The target is a DUF6265 domain-containing protein from Sphingobacterium.

Target sequence: MKSALLCIMWLASIASYGQSKLPLFLVGTWKINSTEHYEHWDQLNESTMKGFSYQMKHGQIIVSEYLELTQDKKGITFIASVLNQNKGKDIPFNFVEKKEGYTFENPNHDYPKQIVYTNISKNEVQVTVSDMKQKTSTYRIYKQHLNP

Starting nanobody, numbered sequentially along the chain: QVQLVESGGGLVQPGGSLRLSCAASGFTFSDFFMNWVRQPPGKGLEWVSDISWDGGSPTYADSVEGRFTIIRDNDKKMVYLQMTSLKTEDTAVYYCARGFLGRGGPSPLDYFDYEGQGTQVTVSS

Backbone model:
């Protein structure tokens, strides 16, 4: 009886740890194809990931976009802020449950309207951006072993 | 020794056509989105068009959509801009640039790699 009660409570604790829906496989530094363009993600806490897109040019980091993933009771939101002059406009994309990958959509955004991260392996992720019609762009990002 | 060499500009009348070329060398061409960016006289840079590394996903600024066509040839390491129905407001120096499309829209123009001197397009009656 005592052992069965401990097992039940222990299993409930394990189930609580598995409730995050954030795409934690994205944590780290990722190289876009074989270029000096990168996407980096950190997990800030259980409900927030923060990232940015950048290039390495002549030994300098040049940030082009700030990224954020947040999870609340309503779902996951992907937020992108493209740097323009000083700071870009925040564009939100809502998580949409699909059979494969992590899909984020904003039909009111001009382009892209859809962003898909597909986990290929621990070292390789596919990224697709599209207008949910004909304009689709797909590329691969590769995990860099020297995490920040 | 990354090189991008723009050519094919010239003087044309309104309604005319031109085809710009960009020859790339010194890097793995198929790894990049390629862009056309222009600088009108006395003004800042203006994004015109981009094309994905496989050539399958061209996009255009509203001001040129329907008139301009971007094409890439990965075997020849070339990007082209076929321009038709040219207007006086298309007058600019045109640059070919390497870049990537952002999640929230086109990347900032400062983010792009400009390696060539550009090619002048002048649309004048």

Every structure and binding outcome here is predicted by computation, not measured.

## Variant 1: S52→L/G102→V/P106→R

In the starting binder, S52 only grazes target S137, G102 grazes target E65 and P112, and P106 grazes target V82. Would S52→L/G102→V/P106→R disrupt binding?

Result: No, predicted binding improves, and this becomes the current lead. L52 rests against target Y111, V102 meets target E65, and the R106 backbone hydrogen-bonds to target Q85. Closer contact may explain the gain, but this variant cannot divide the credit.

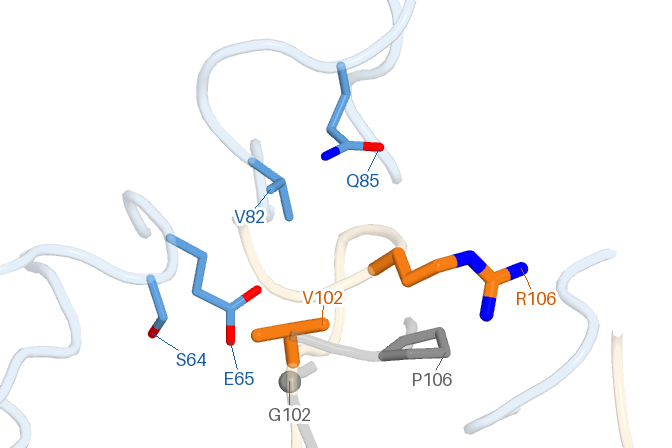
G102→V and P106→R near target S64, E65, V82 and Q85, with old side chains gray, new ones orange and target residues blue. The close-ups each come from a single predicted structure, whose polar contacts are dashed; the text goes by what most predictions agree on, which may be fewer bonds.

## Variant 2: R106→P

Binder R106 bonds to target Q85 through its backbone. How does affinity respond to reverting it alone, R106→P?

Result: Predicted affinity falls, so arginine stays. Proline makes no lasting target contact. Its rigid ring and missing backbone NH may suit this loop poorly.

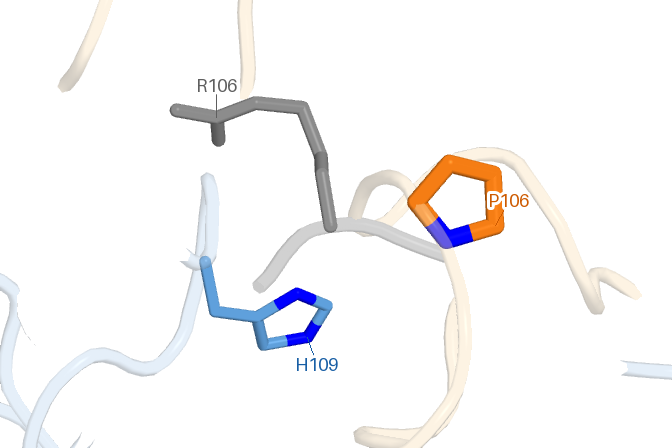
R106→P near target H109, with the old binder overlaid on the new pose.

## Variant 3: Y111→R

Binder Y111 lies against target H37, Y54, Q55, I62, V63 and S64, and its backbone hydrogen-bonds to Q55. Does Y111→R favor binding or disfavor it?

Result: The prediction strongly favors it, making this the current lead. R111 switches partners, forming a salt bridge with target D110 and a hydrogen bond to the backbone of the target's own Y111. Binder D50 and T59 also engage target K135. These polar pairings apparently outweigh the lost aromatic packing.

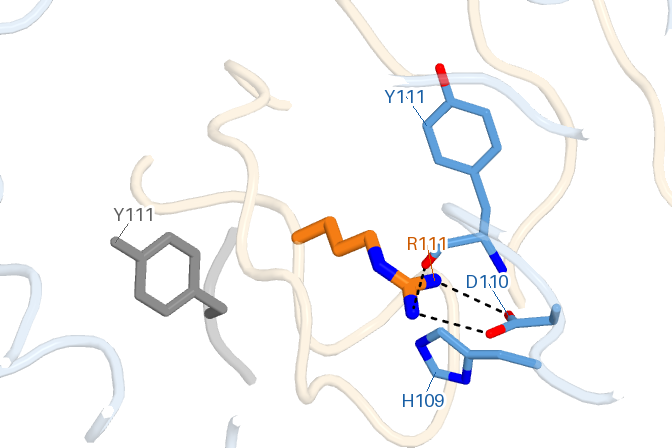
Y111→R near target H109, D110 and Y111, with the old binder overlaid on the new pose.

## Variant 4: R111→S

Binder R111 holds target D110 and the backbone of target Y111. What's the verdict on R111→S?

Result: Unfavorable, with much weaker predicted binding. S111 has no stable partner, probably because serine lacks both the reach and the charge to pair with the aspartate.

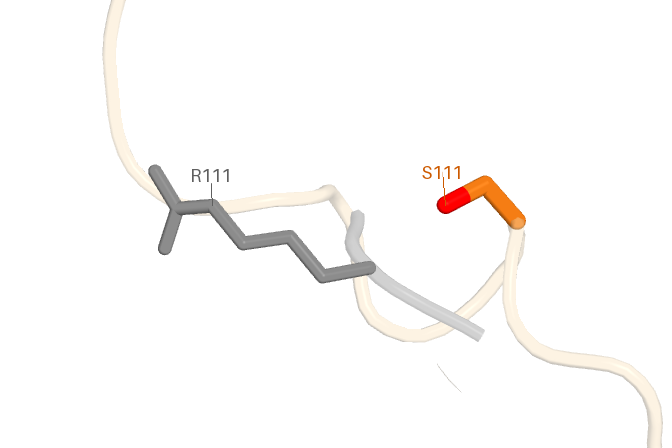
R111→S, with the old binder overlaid on the new pose and no target residue close enough to draw.

## Variant 5: R103→P

Binder R103 forms salt bridges with target E39 and E65, hydrogen-bonds to Y117, and nestles among L67, F78, F93, P112 and I115. Its backbone bonds to target E65 and H109. Suppose R103→P is introduced: what happens?

Result: Binding is expected to weaken sharply. Proline still touches target L67, F78 and I115, but the polar bonds vanish and the binder shifts position. The pocket seems to suit arginine's long hydrocarbon stem and charged tip.

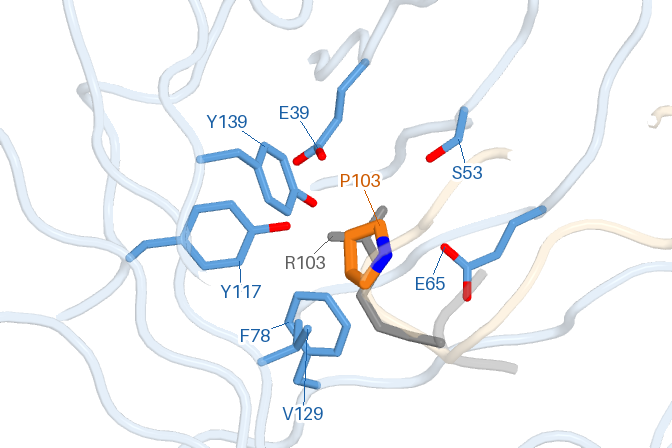
R103→P among target residues including E39, E65, F78 and Y117.

## Variant 6: R103→F

The current lead retains R103, paired with target E39 and E65 in that partly hydrophobic pocket. Does R103→F sacrifice binding strength?

Result: Yes, predicted strength drops. Phenylalanine keeps the backbone hydrogen bonds and contacts target E65, F78, I115 and V129, but cannot form salt bridges. The loss is milder than with proline, suggesting that bulk and backbone bonding do part of the job, while charge adds more.

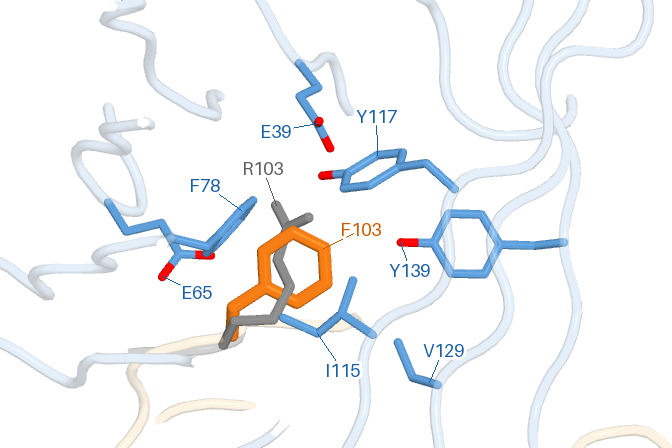
R103→F among target residues including E39, E65, F78, I115 and V129.

## Variant 7: G105→S

Binder G105 only brushes target V82, H109 and D110. Would G105→S disrupt binding?

Result: No, it enhances predicted binding and joins the current lead. The S105 backbone hydrogen-bonds to target H109 and binder R106 settles against target I91, although binder V102 loses packing. Since the new bond uses the backbone, serine may help by steadying the loop's shape.

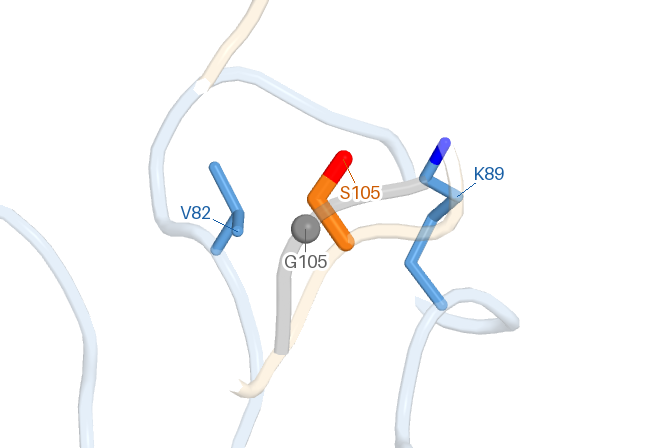
G105→S near target V82 and K89.

## Variant 8: D31→Q

Binder D31 hydrogen-bonds to target S34 and sits against N33 and T35. How does affinity change with D31→Q?

Result: Predicted affinity falls steeply. Q31 instead touches target E36 and bonds through its backbone to target H37, while binder R98 loses its salt bridge to E36. The shorter aspartate seems to fit this target loop without upsetting neighboring pairs.

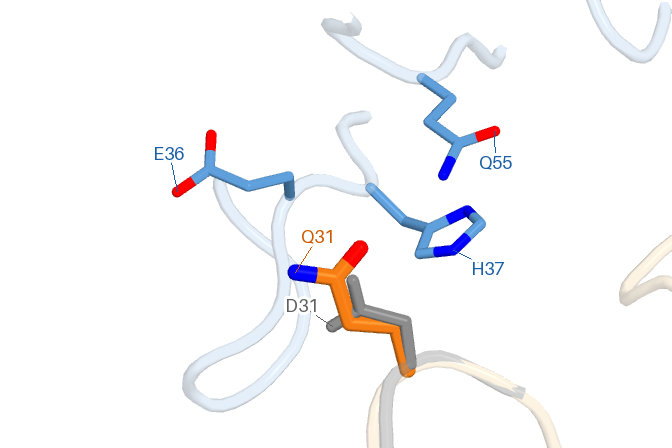
D31→Q near target E36, H37 and Q55, with the old binder overlaid on the new pose.

## Variant 9: F100→S

Binder F100 leans on target H37 and S64. Does F100→S favor binding or disfavor it?

Result: The prediction heavily disfavors it. Serine holds no contact, the binder shifts, and its D31, F32 and L52 lose interactions too. The aromatic ring probably braces the wider interface.

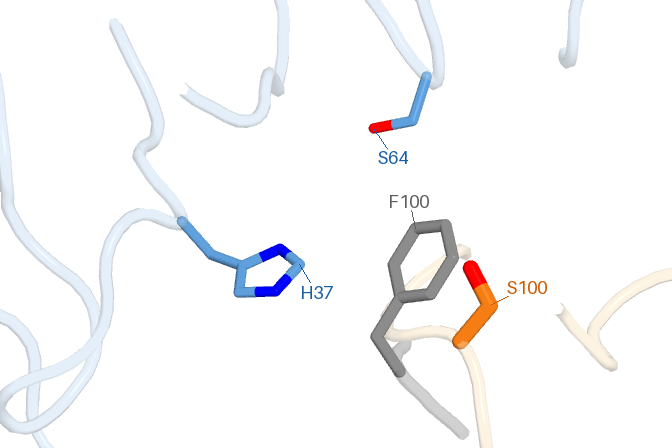
F100→S beside target H37 and S64.

## Variant 10: S30→E

Binder S30 has no consistent partner on the target. What's the verdict on S30→E?

Result: Indifferent, with no real change in predicted binding, so S30 stays. Glutamate finds no partner either, which likely explains the tolerance, although binder S105 loses its bond to target H109.

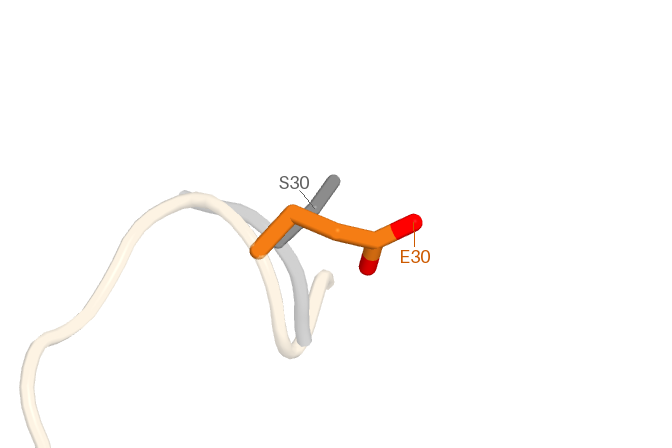
S30→E, with no target residue close enough to draw.

## Variant 11: R106→Y

Binder R106 now rests on target I91. Suppose R106→Y is introduced: what happens to binding?

Result: Little change is predicted, and the current lead stands. Tyrosine keeps the I91 contact and adds target H109, so arginine's charge appears unnecessary here.

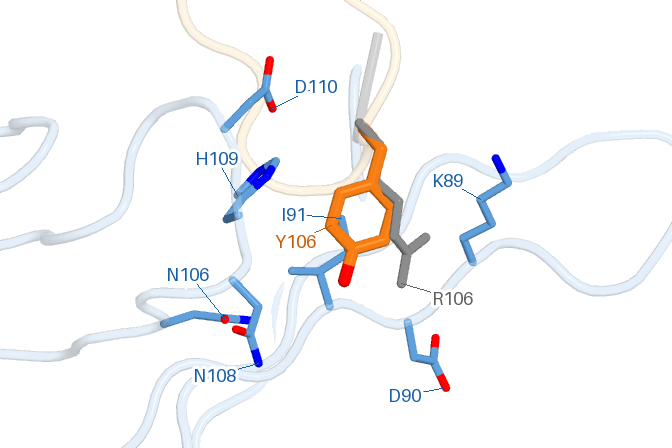
R106→Y near target residues including K89, I91 and H109.

## Variant 12: D113→N

Binder D113 hydrogen-bonds to target H37 and Q55, and sits near the similarly charged target E36. Does D113→N sacrifice binding strength?

Result: Yes, a great deal of predicted strength is lost. N113 disengages, binder R98 loses its salt bridge to target E36, and binder F100 loses its packing. Aspartate's hydrogen-bond network seems worth more than any relief from charge repulsion.

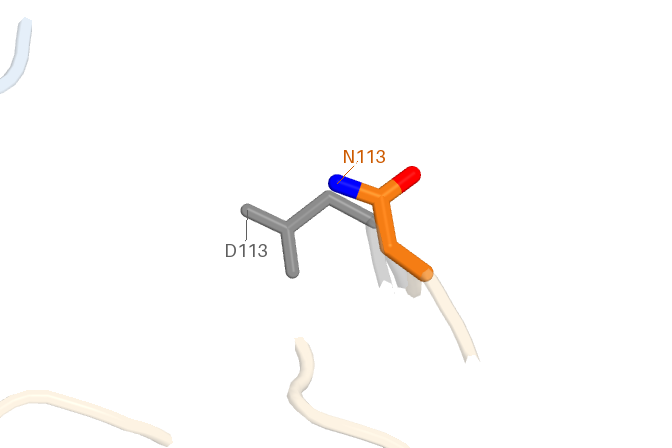
D113→N, with the old binder overlaid on the new pose and no target residue close enough to draw.

## Variant 13: R106→D

Binder R106 still lies against target I91. Would reversing its charge with R106→D disrupt binding?

Result: No, predicted binding looks undisturbed, and the current lead keeps R106. Aspartate merely skims target H109 and D110. With arginine, tyrosine and aspartate all tolerated, proline's earlier penalty probably reflects its backbone constraints.

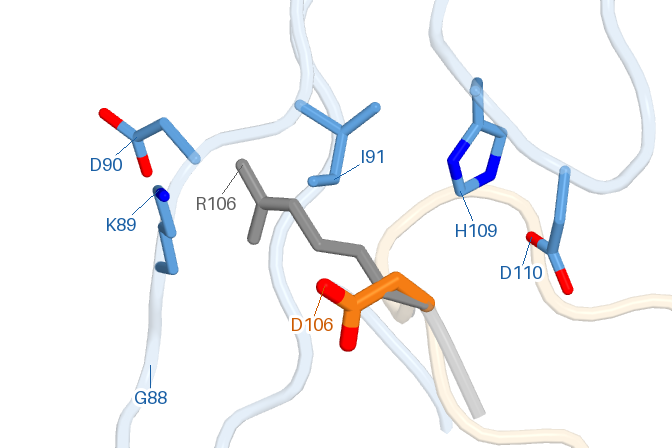
R106→D near target residues including K89, I91, H109 and D110.

## Variant 14: R111→S alongside S105

With S105 now in the binder, R111 still bonds to target D110 and the target Y111 backbone. How does R111→S change affinity in this setting?

Result: Predicted affinity falls, though less steeply than before. Serine again finds no partner, and binder S105 loses its bond to target H109. Losses in both backgrounds support a role for the arginine's contacts.

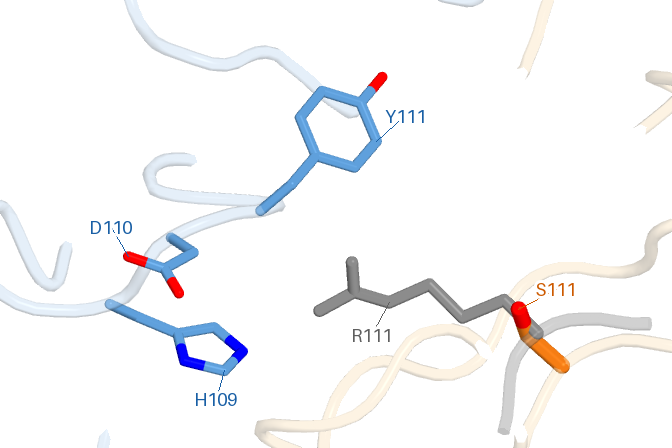
R111→S near target H109, D110 and Y111.

## Variant 15: L52→K

Binder L52 sits against target K135. Does L52→K favor binding or disfavor it?

Result: It strongly disfavors predicted binding. K52 touches target Y111 instead, and binder L101 loses contact with target P112. A positive charge may be unwelcome near K135, whose hydrocarbon stem suits a leucine neighbor.

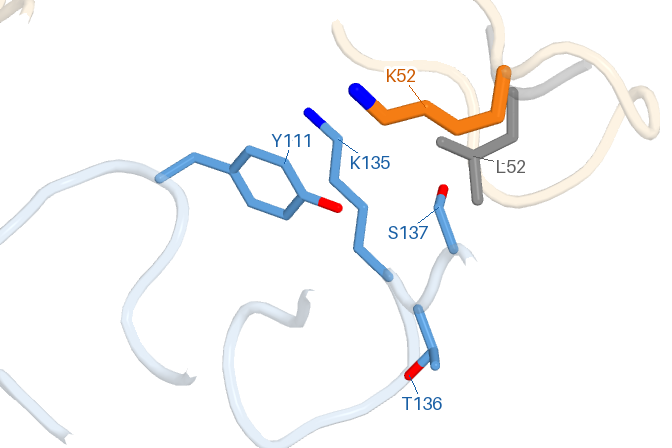
L52→K near target Y111, K135, T136 and S137.

## Variant 16: L101→Y

Binder L101 fits against target P112, V129 and Y139. Does L101→Y sacrifice binding strength?

Result: Yes, predicted strength drops sharply. Tyrosine keeps target V129 but trades the others for target Y111 and S137, hydrogen-bonding to the latter. Binder L52 also loses target K135. The larger, more polar side chain probably fits this hydrophobic patch poorly despite its new bond.

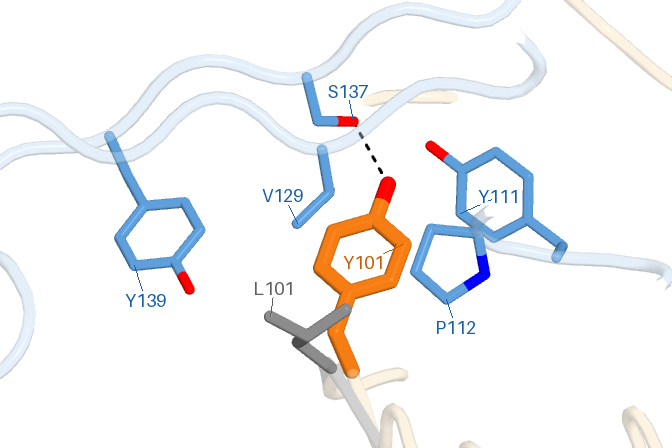
L101→Y among target Y111, P112, V129, S137 and Y139.

## What this target wants

The best design is variant 7, which carries S52→L/G102→V/G105→S/P106→R/Y111→R. It is predicted to bind far better than the starting nanobody, with a confidently modelled interface.

Final sequence: QVQLVESGGGLVQPGGSLRLSCAASGFTFSDFFMNWVRQPPGKGLEWVSDILWDGGSPTYADSVEGRFTIIRDNDKKMVYLQMTSLKTEDTAVYYCARGFLVRGSRSPLDRFDYEGQGTQVTVSS

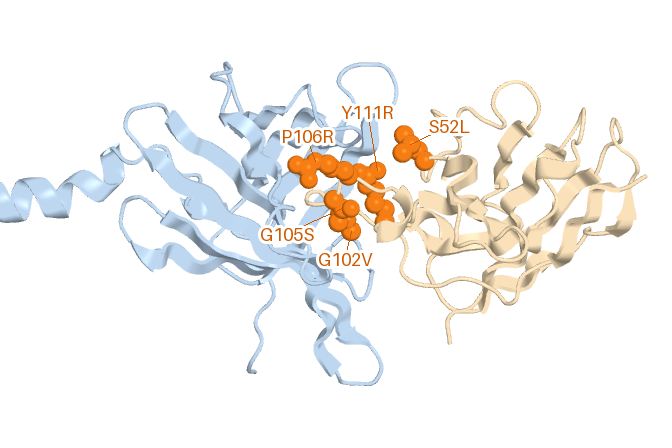
The final complex, with the target pale blue, the binder pale orange and side chains that differ from the start as orange spheres.

The predictions favor arginine at binder positions 103 and 111, one reaching target E39 and E65 through a hydrophobic pocket and the other pairing with target D110. They also favor well-fitted nonpolar side chains: F100 against target H37 and S64, L101 against target P112, V129 and Y139, and L52 beside target K135.

Short acidic residues are preferred at binder positions 31 and 113, where they hydrogen-bond to target S34 and to target H37 and Q55, respectively. Serine is favored over glycine at 105, while V102 is never tested alone. Position 30 tolerates glutamate, and 106 accepts very different side chains.

In the binder, the predictions argue against proline at 103 or 106, serine at 100 or 111, lysine at 52, aromatic replacements at 101 or 103, and neutral amides in place of D31 or D113.